Client: The target is a GADD45 alpha-like protein from Cecidomyiini: MVATNYLSEAKKPMVSIGHKIRAALWCAQVERRLIIGLNEAVKMLSKAPNNSLFCILAPANGDTSTHIQEVLLEAYCYENDIYIIKVDAAEKLTRILGTRRPESCCLIQKSVINAADITAIEGELIDYCEEIWNEPNETPIDLP

The starting nanobody is: EVQLVESGGGLVQAGGSLRLSCVASGISSSLFGMAWYRQPPGNERDWVATISRLKTRYADSVKGRFTVSRDNAKNTLYLQMNSLEPEDTATYYCWDNYRKIWGQGTLVTVSS

Backbone model:
Amino acid sequence: MVATNYLSEAKKPMVSIGHKIRAALWCAQVERRLIIGLNEAVKMLSKAPNNSLFCILAPANGDTSTHIQEVLLEAYCYENDIYIIKVDAAEKLTRILGTRRPESCCLIQKSVINAADITAIEGELIDYCEEIWNEPNETPIDLP
Amino acid sequence: EVQLVESGGGLVQAGGSLRLSCVASGISSSLFGMAWYRQPPGNERDWVATISRLKTRYADSVKGRFTVSRDNAKNTLYLQMNSLEPEDTATYYCWDNYRKIWGQGTLVTVSS
Repeated sequence: MVATNYLSEAKKPMVSIGHKIRAALWCAQVERRLIIGLNEAVKMLSKAPNNSLFCILAPANGDTSTHIQEVLLEAYCYENDIYIIKVDAAEKLTRILGTRRPESCCLIQKSVINAADITAIEGELIDYCEEIWNEPNETPIDLP
Repeated sequence: EVQLVESGGGLVQAGGSLRLSCVASGISSSLFGMAWYRQPPGNERDWVATISRLKTRYADSVKGRFTVSRDNAKNTLYLQMNSLEPEDTATYYCWDNYRKIWGQGTLVTVSS
């Protein structure tokens, strides 16, 4: 199945998943649809999980409390149809978000104007997330 | 704990139709990333159809004859099977790809 498609697919876009994540983050930031920070994300999901579409999670070099919050966050996402995207470095995520404080987590919220409205980039990320569910290992995505 | 229970299988004549159901319990949200698989007698399990958030996909052997759908209010995934052929005879399984959970299966027998 896989081998027969590689030649016919040669004209597909060359933009990496990491660049698509960055574009989605920038778009959501402009539209004020980001929840930034691990504590902030856990709070948001405990109150209104249906408003969130993606959870971007980078490895945190944190203590036991941080680990517990990460486990809780992932459980909320698992239960509430929120796509978890694991990325390779918190410092890259911080740079993309433009925050002064290091950040290992943010939520991309659904559009407040039209909750059913999925951008083209967001649709591509959804397809990617659902495809990697078939794979035995999750490799963090390289952010630019 | 999430559990998936299939039903609607049975004996049907070639050319006939059946609708399978997969009821999910323990889920508080919509049913996305779900799939139907089938295991013909004496064979390995084969992918049939997937329903994702934005679209549906089908194996070539069932495209145009089978339709997957969902009713999130009832926590139920459906497989509408039309124009059935004897080669569609199999145990059909519901699969939650995100949670890695199988249902118990429901047997479909298509007689010639």

How does it sit?

Consultant: All structures and binding effects here are predicted rather than measured. Numbering runs sequentially along each chain, without an antibody scheme. In CDR1, Ser29 and Ser30 hydrogen-bond to target Asp81, and Phe32 lies against target Tyr83 and Trp133. CDR2 meets target helix residues Ile126, Asp127 and Glu130, while CDR3 reaches target Tyr78, Trp133 and Asn134.

Client: Call the best design so far the parent sequence. The first trial is Thr50→His, at a nanobody position without steady target contact. Is weaker binding predicted?

Consultant: Yes, weaker binding is predicted. No reliable pose emerges, and the contacts don't explain why.

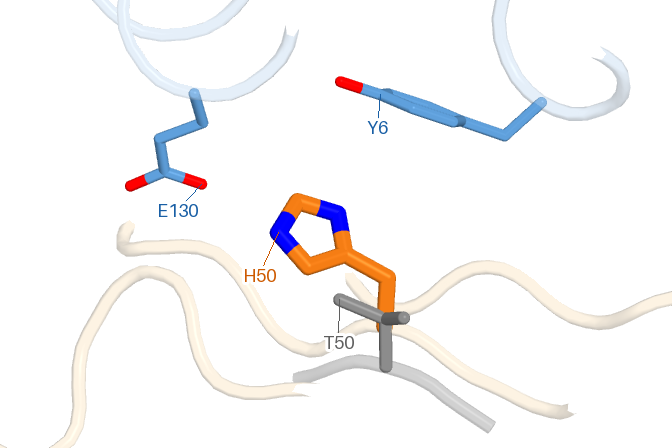
Thr50→His is shown near target Tyr6 and Glu130, with old side chains gray, new ones orange and target residues blue. The close-ups each come from a single predicted structure, whose polar contacts are dashed; the description keeps to bonds found in a majority of the models.

Client: Next come Lys55→Gly, Arg57→Lys and Tyr98→Ser. Lys55 salt-bridges target Asp127, Arg57 has no steady partner, and Tyr98 touches target Tyr78 and Trp133. Does predicted binding survive intact?

Consultant: No, it is predicted to weaken greatly. Losing both a charge pair and aromatic packing may be responsible.

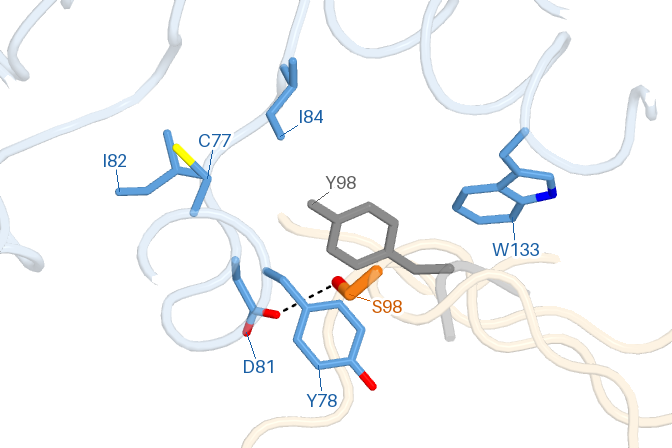
Tyr98→Ser is shown with target Tyr78 and Trp133.

Client: Ser30 hydrogen-bonds to target Asp81; Phe32 contacts target Asp81, Tyr83 and Trp133. Does Ser30→Lys with Phe32→Leu outperform the parent sequence?

Consultant: No, it is predicted to underperform, perhaps missing the serine hydroxyl or the flat ring.

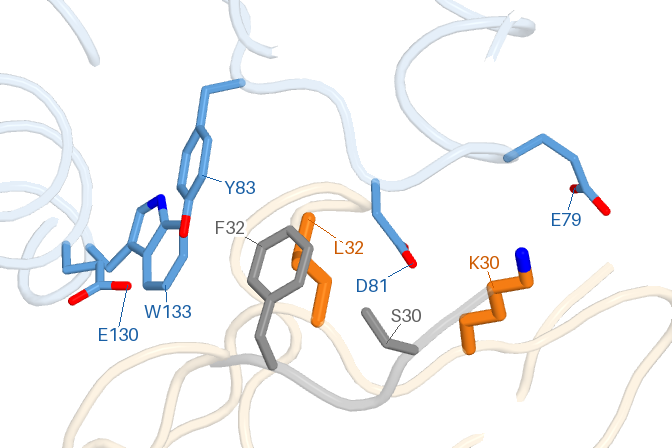
Ser30→Lys and Phe32→Leu appear beside target Asp81 and Tyr83.

Client: Take Phe32→Tyr, Ser52→Val and Arg99→Trp. Phe32 sits as before, while Ser52 hydrogen-bonds to target Glu130 and Arg99 to target Tyr78's backbone. Is weaker binding expected?

Consultant: Yes, much weaker binding is predicted. Disrupted hydrogen bonds could contribute, though no swap is isolated.

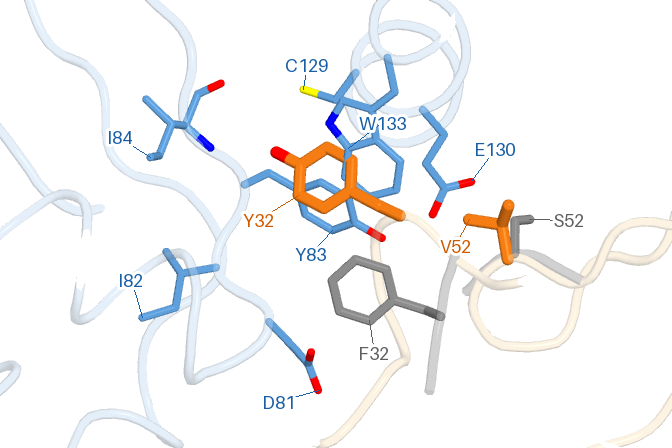
Phe32→Tyr and Ser52→Val are overlaid on the earlier pose near target Tyr83 and Glu130.

Client: Does modelled binding survive Phe32→Tyr with Tyr98→Arg? Both original rings lean on target Trp133.

Consultant: Yes, and it is predicted to improve, so both swaps enter the parent sequence. Tyr32 grazes target Asp81, Tyr83, Glu130 and Trp133, and Arg98 rests on target Tyr78 and Trp133. Arginine's flat, positive tip may suit those rings, but either swap could supply the gain.

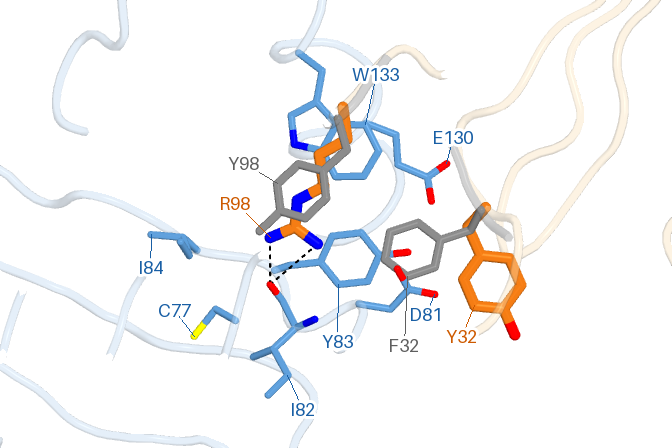
Phe32→Tyr and Tyr98→Arg appear with target Asp81, Tyr83 and Trp133.

Client: Ser30's backbone bonds to target Asp81, and Tyr32 and Arg98 sit as just described. Do Ser30→Asn, Tyr32→Phe and Arg98→Lys outperform this parent sequence?

Consultant: No, predicted binding falls steeply. Lysine may stack less well than arginine, but no dependable pose separates the three effects.

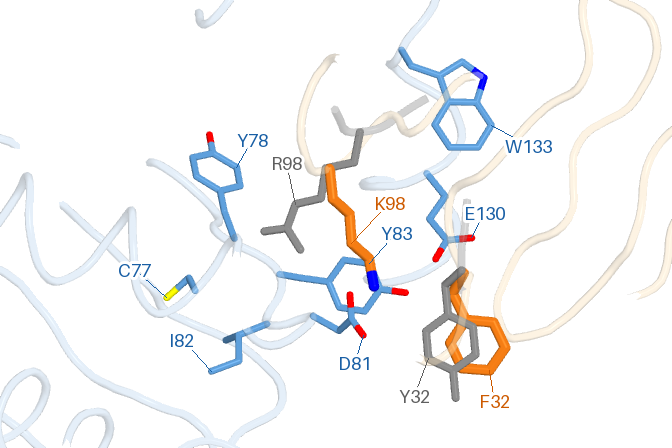
Tyr32→Phe and Arg98→Lys are drawn with target Tyr78, Tyr83 and Trp133.

Client: Consider Ser29→Pro, Leu54→Ala and Arg57→Tyr. Ser29 contacts target Asn80 and Asp81, Leu54 target Gly123 and Ile126, and Arg57 nothing consistently. Would one anticipate a drop in computed binding?

Consultant: Yes, far poorer binding is predicted. Proline could distort the loop, and alanine may fall short of the helix.

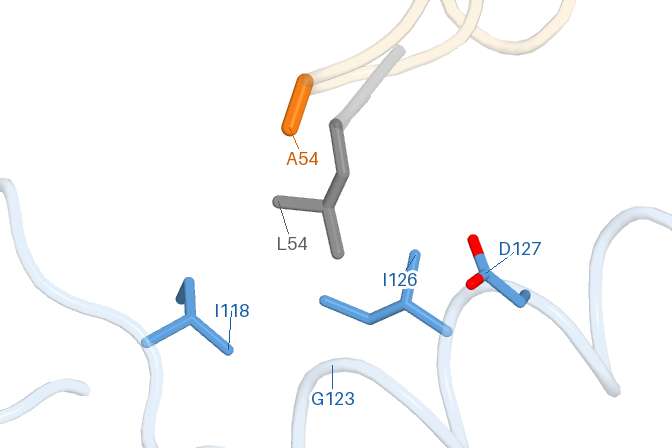
Leu54→Ala is overlaid on the earlier pose beside target Gly123 and Ile126.

Client: Does predicted binding withstand Ser29→Glu, Gly33→Ile and Arg98→Glu? Ser29 bonds to target Asp81, Gly33 brushes target Trp133, and Arg98 meets target Tyr78 and Trp133.

Consultant: No, it is expected to drop sharply. Added acids may be repelled by this acidic surface, and isoleucine may crowd it.

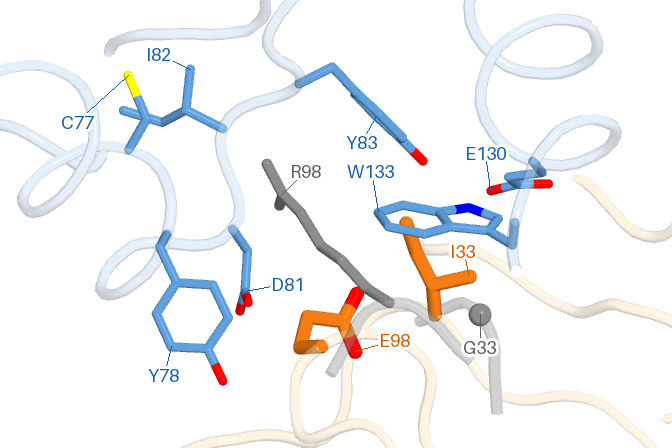
Gly33→Ile and Arg98→Glu appear near target Asp81, Glu130 and Trp133.

Client: Arg57 has no lasting target contact. Does Arg57→Leu alone beat the parent sequence?

Consultant: No, it is predicted to do far worse, which the contacts leave unexplained.

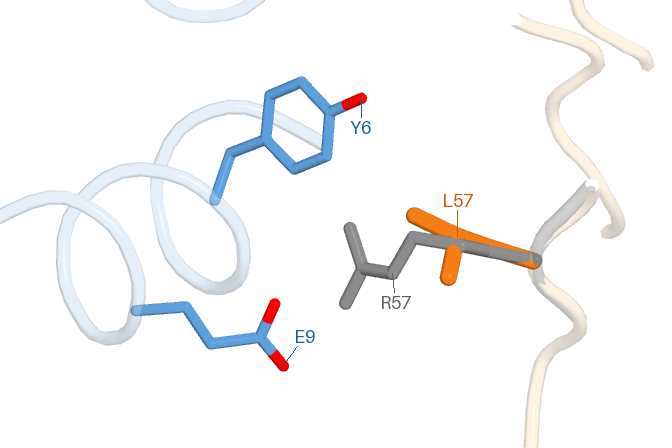
Arg57→Leu is overlaid on the earlier pose near target Tyr6 and Glu9.

Client: Now Ser30→Val, Tyr32→Glu and Arg99→Tyr. Ser30 and Tyr32 touch target Asp81, and Arg99 holds target Tyr78. Is this variant expected to bind less well?

Consultant: Yes, a large loss is expected. One possible cause is placing glutamate near target Asp81 and Glu130.

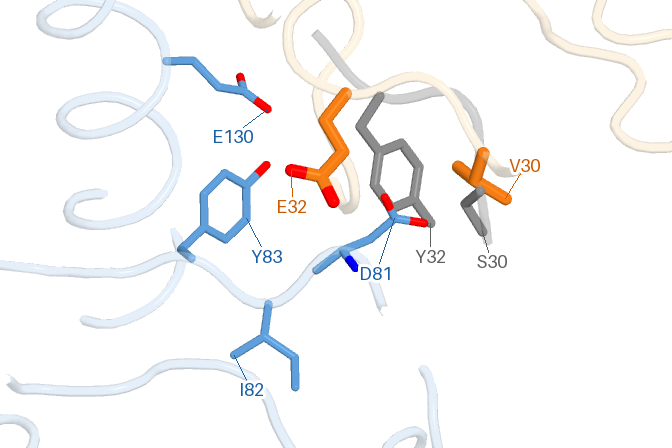
Ser30→Val and Tyr32→Glu are shown with target Asp81, Tyr83 and Glu130.

Client: The nanobody's Ser52 hydrogen-bonds to target Glu130. Does computed binding survive Ser52→Glu?

Consultant: Yes, it is predicted to remain about intact, and the parent sequence stays unchanged. Glu52 lies against target Glu130 and near target Asp127. Packing may offset the repulsion between like charges.

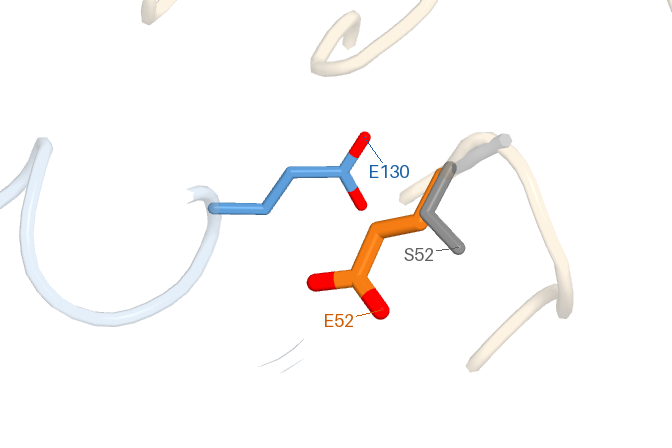
Ser52→Glu is drawn beside target Glu130.

Client: Next come Leu31→Asp and Arg99→Asn. Leu31 has no steady partner, while Arg99 lies along target Tyr78 and bonds to its backbone. Does the pair outperform the parent sequence?

Consultant: No, predicted binding is far weaker, perhaps because asparagine lacks arginine's reach or the added acid is unwelcome.

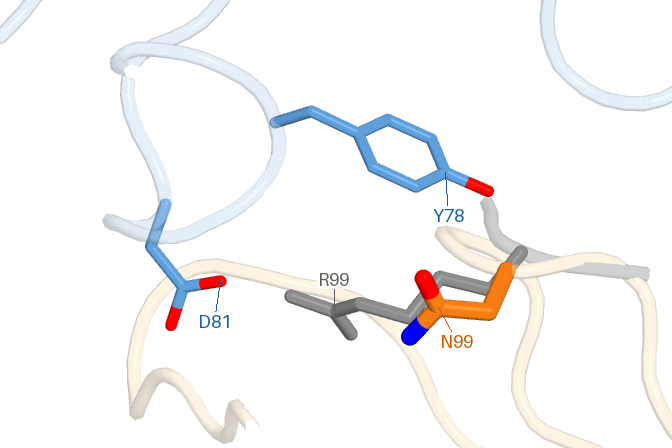
Arg99→Asn is overlaid on the earlier pose beside target Tyr78 and Asp81.

Client: Ser52→Asn replaces the serine that hydrogen-bonds to target Glu130. Is this variant expected to bind less well than the parent sequence?

Consultant: No, better binding is predicted, and the swap carries forward. Asn52 nestles against target Glu130, plausibly offering packing without glutamate's charge penalty.

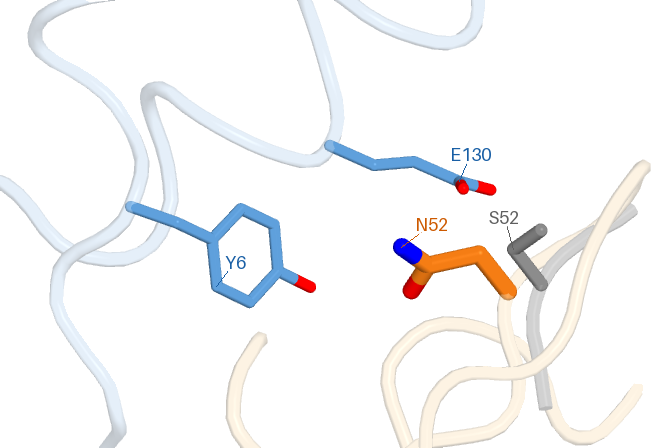
Ser52→Asn appears with target Tyr6 and Glu130.

Client: Thr50 lacks a steady partner, while Leu54 touches target Gly123 and Ile126. Would Thr50→His with Leu54→Phe leave predicted binding intact?

Consultant: No, modelled binding weakens greatly. Histidine is already unfavorable alone in the starting design, and phenylalanine may crowd the helix.

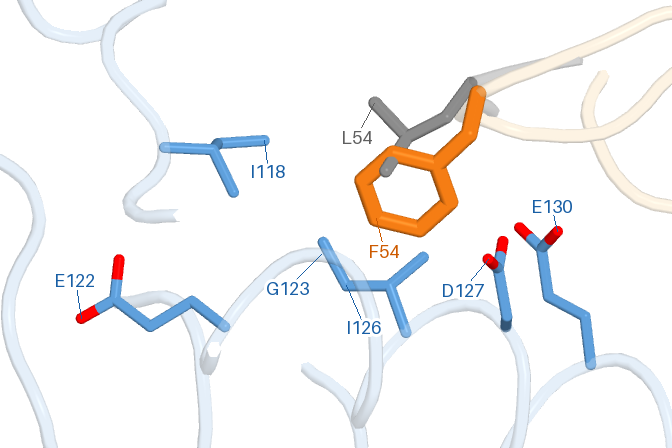
Leu54→Phe is overlaid on the earlier pose near target Gly123 and Ile126.

Client: Arg53 contacts target Tyr83, Ile126 and Glu130, close to the like-charged target Lys110. Does Arg53→His outperform the parent sequence?

Consultant: No, it is predicted to underperform badly. A rigid, polar ring may fit poorly here.

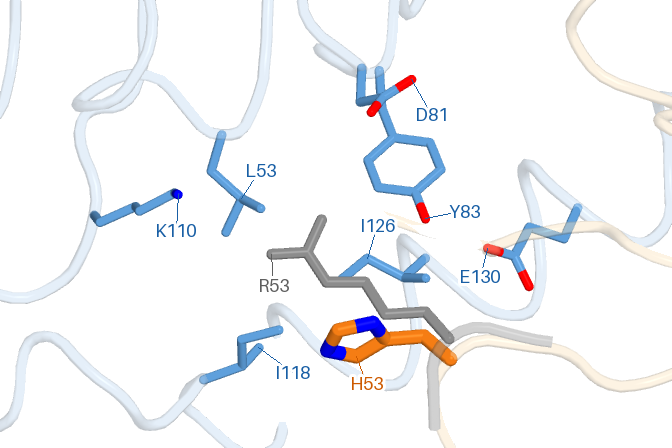
Arg53→His is shown among target Tyr83, Lys110 and Ile126.

Client: Take Ser29→Arg, Thr50→Phe and Arg53→Val. Ser29 now skims target Glu79 and Asp81, Thr50 has no regular contact, and Arg53 sits as described. Is weaker binding predicted?

Consultant: No, better binding is predicted, and all three are kept. The pose shifts. Arg29 hydrogen-bonds to the backbone of target Asn50, Ser52 and Asn80, Phe50 covers target Tyr6 and Leu7, and Val53 meets target Ile126. Leu31 gains backbone bonds to target Asp81 and Tyr83, while Ser30 releases target Asp81 and Asn97 leaves target Trp133. New bonds, hydrophobic packing and relieved repulsion could all contribute.

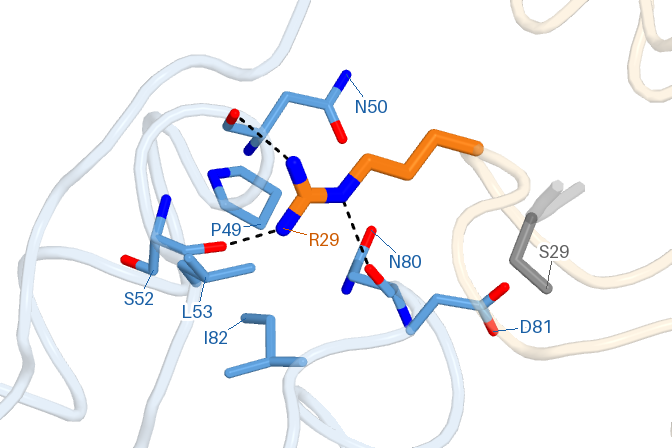
Ser29→Arg appears with target Asn50, Ser52 and Asn80.

Client: Val53 rests on target Ile126. Does predicted binding survive Val53→His?

Consultant: No, computed binding weakens severely. Histidine again seems ill-suited to this largely hydrophobic patch.

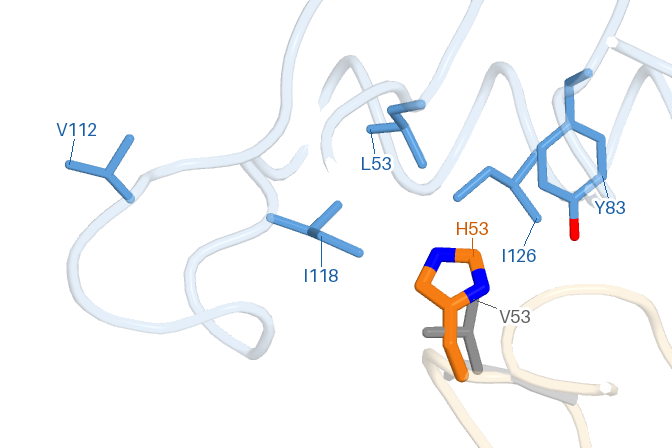
Val53→His is drawn near target Tyr83, Ile118 and Ile126.

Client: Val53 and Leu54 share target Ile126, and Arg98 touches target Trp133. Do Val53→His, Leu54→Phe and Arg98→Lys outperform the parent sequence?

Consultant: No, they are predicted to fall far behind. Histidine alone could account for that, leaving the other swaps' effects uncertain.

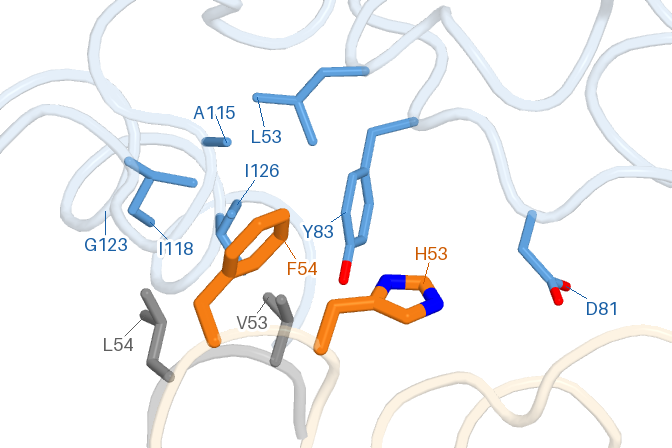
Val53→His and Leu54→Phe appear with target Ile118, Gly123 and Ile126.

Client: Which design is best overall?

Consultant: The one carrying Ser29→Arg, Phe32→Tyr, Thr50→Phe, Ser52→Asn, Arg53→Val and Tyr98→Arg: EVQLVESGGGLVQAGGSLRLSCVASGISRSLYGMAWYRQPPGNERDWVAFINVLKTRYADSVKGRFTVSRDNAKNTLYLQMNSLEPEDTATYYCWDNRRKIWGQGTLVTVSS

Its predicted binding is far better than the starting design's, with moderate confidence in the interface.

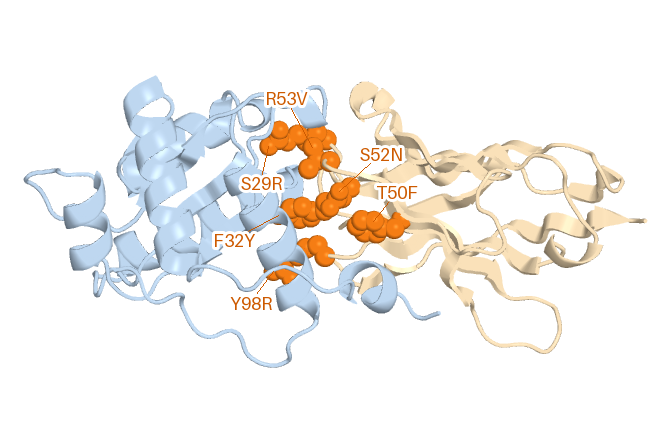
The final complex shows the target in pale blue, the nanobody in pale orange and changed side chains as orange spheres.

Client: What does this target want?

Consultant: The predictions favor a CDR1 that hydrogen-bonds around target Asn80 to Tyr83, with a long donor at 29 and tyrosine at 32. In CDR2, they favor Phe50 against target Tyr6 and Leu7, neutral, polar Asn52 at target Glu130, and aliphatic Val53 and Leu54 around target Ile126. Lys55, Arg57 and Arg99 finish paired with target Asp127, Glu9 and Asp81 respectively, while Arg98 lies on target Trp133.

They disfavor histidine at 50 or 53 and leucine at 57. Resizing Leu54, replacing Arg99 and adding acids to CDR1 also look unfavorable, though that evidence comes only from combined swaps.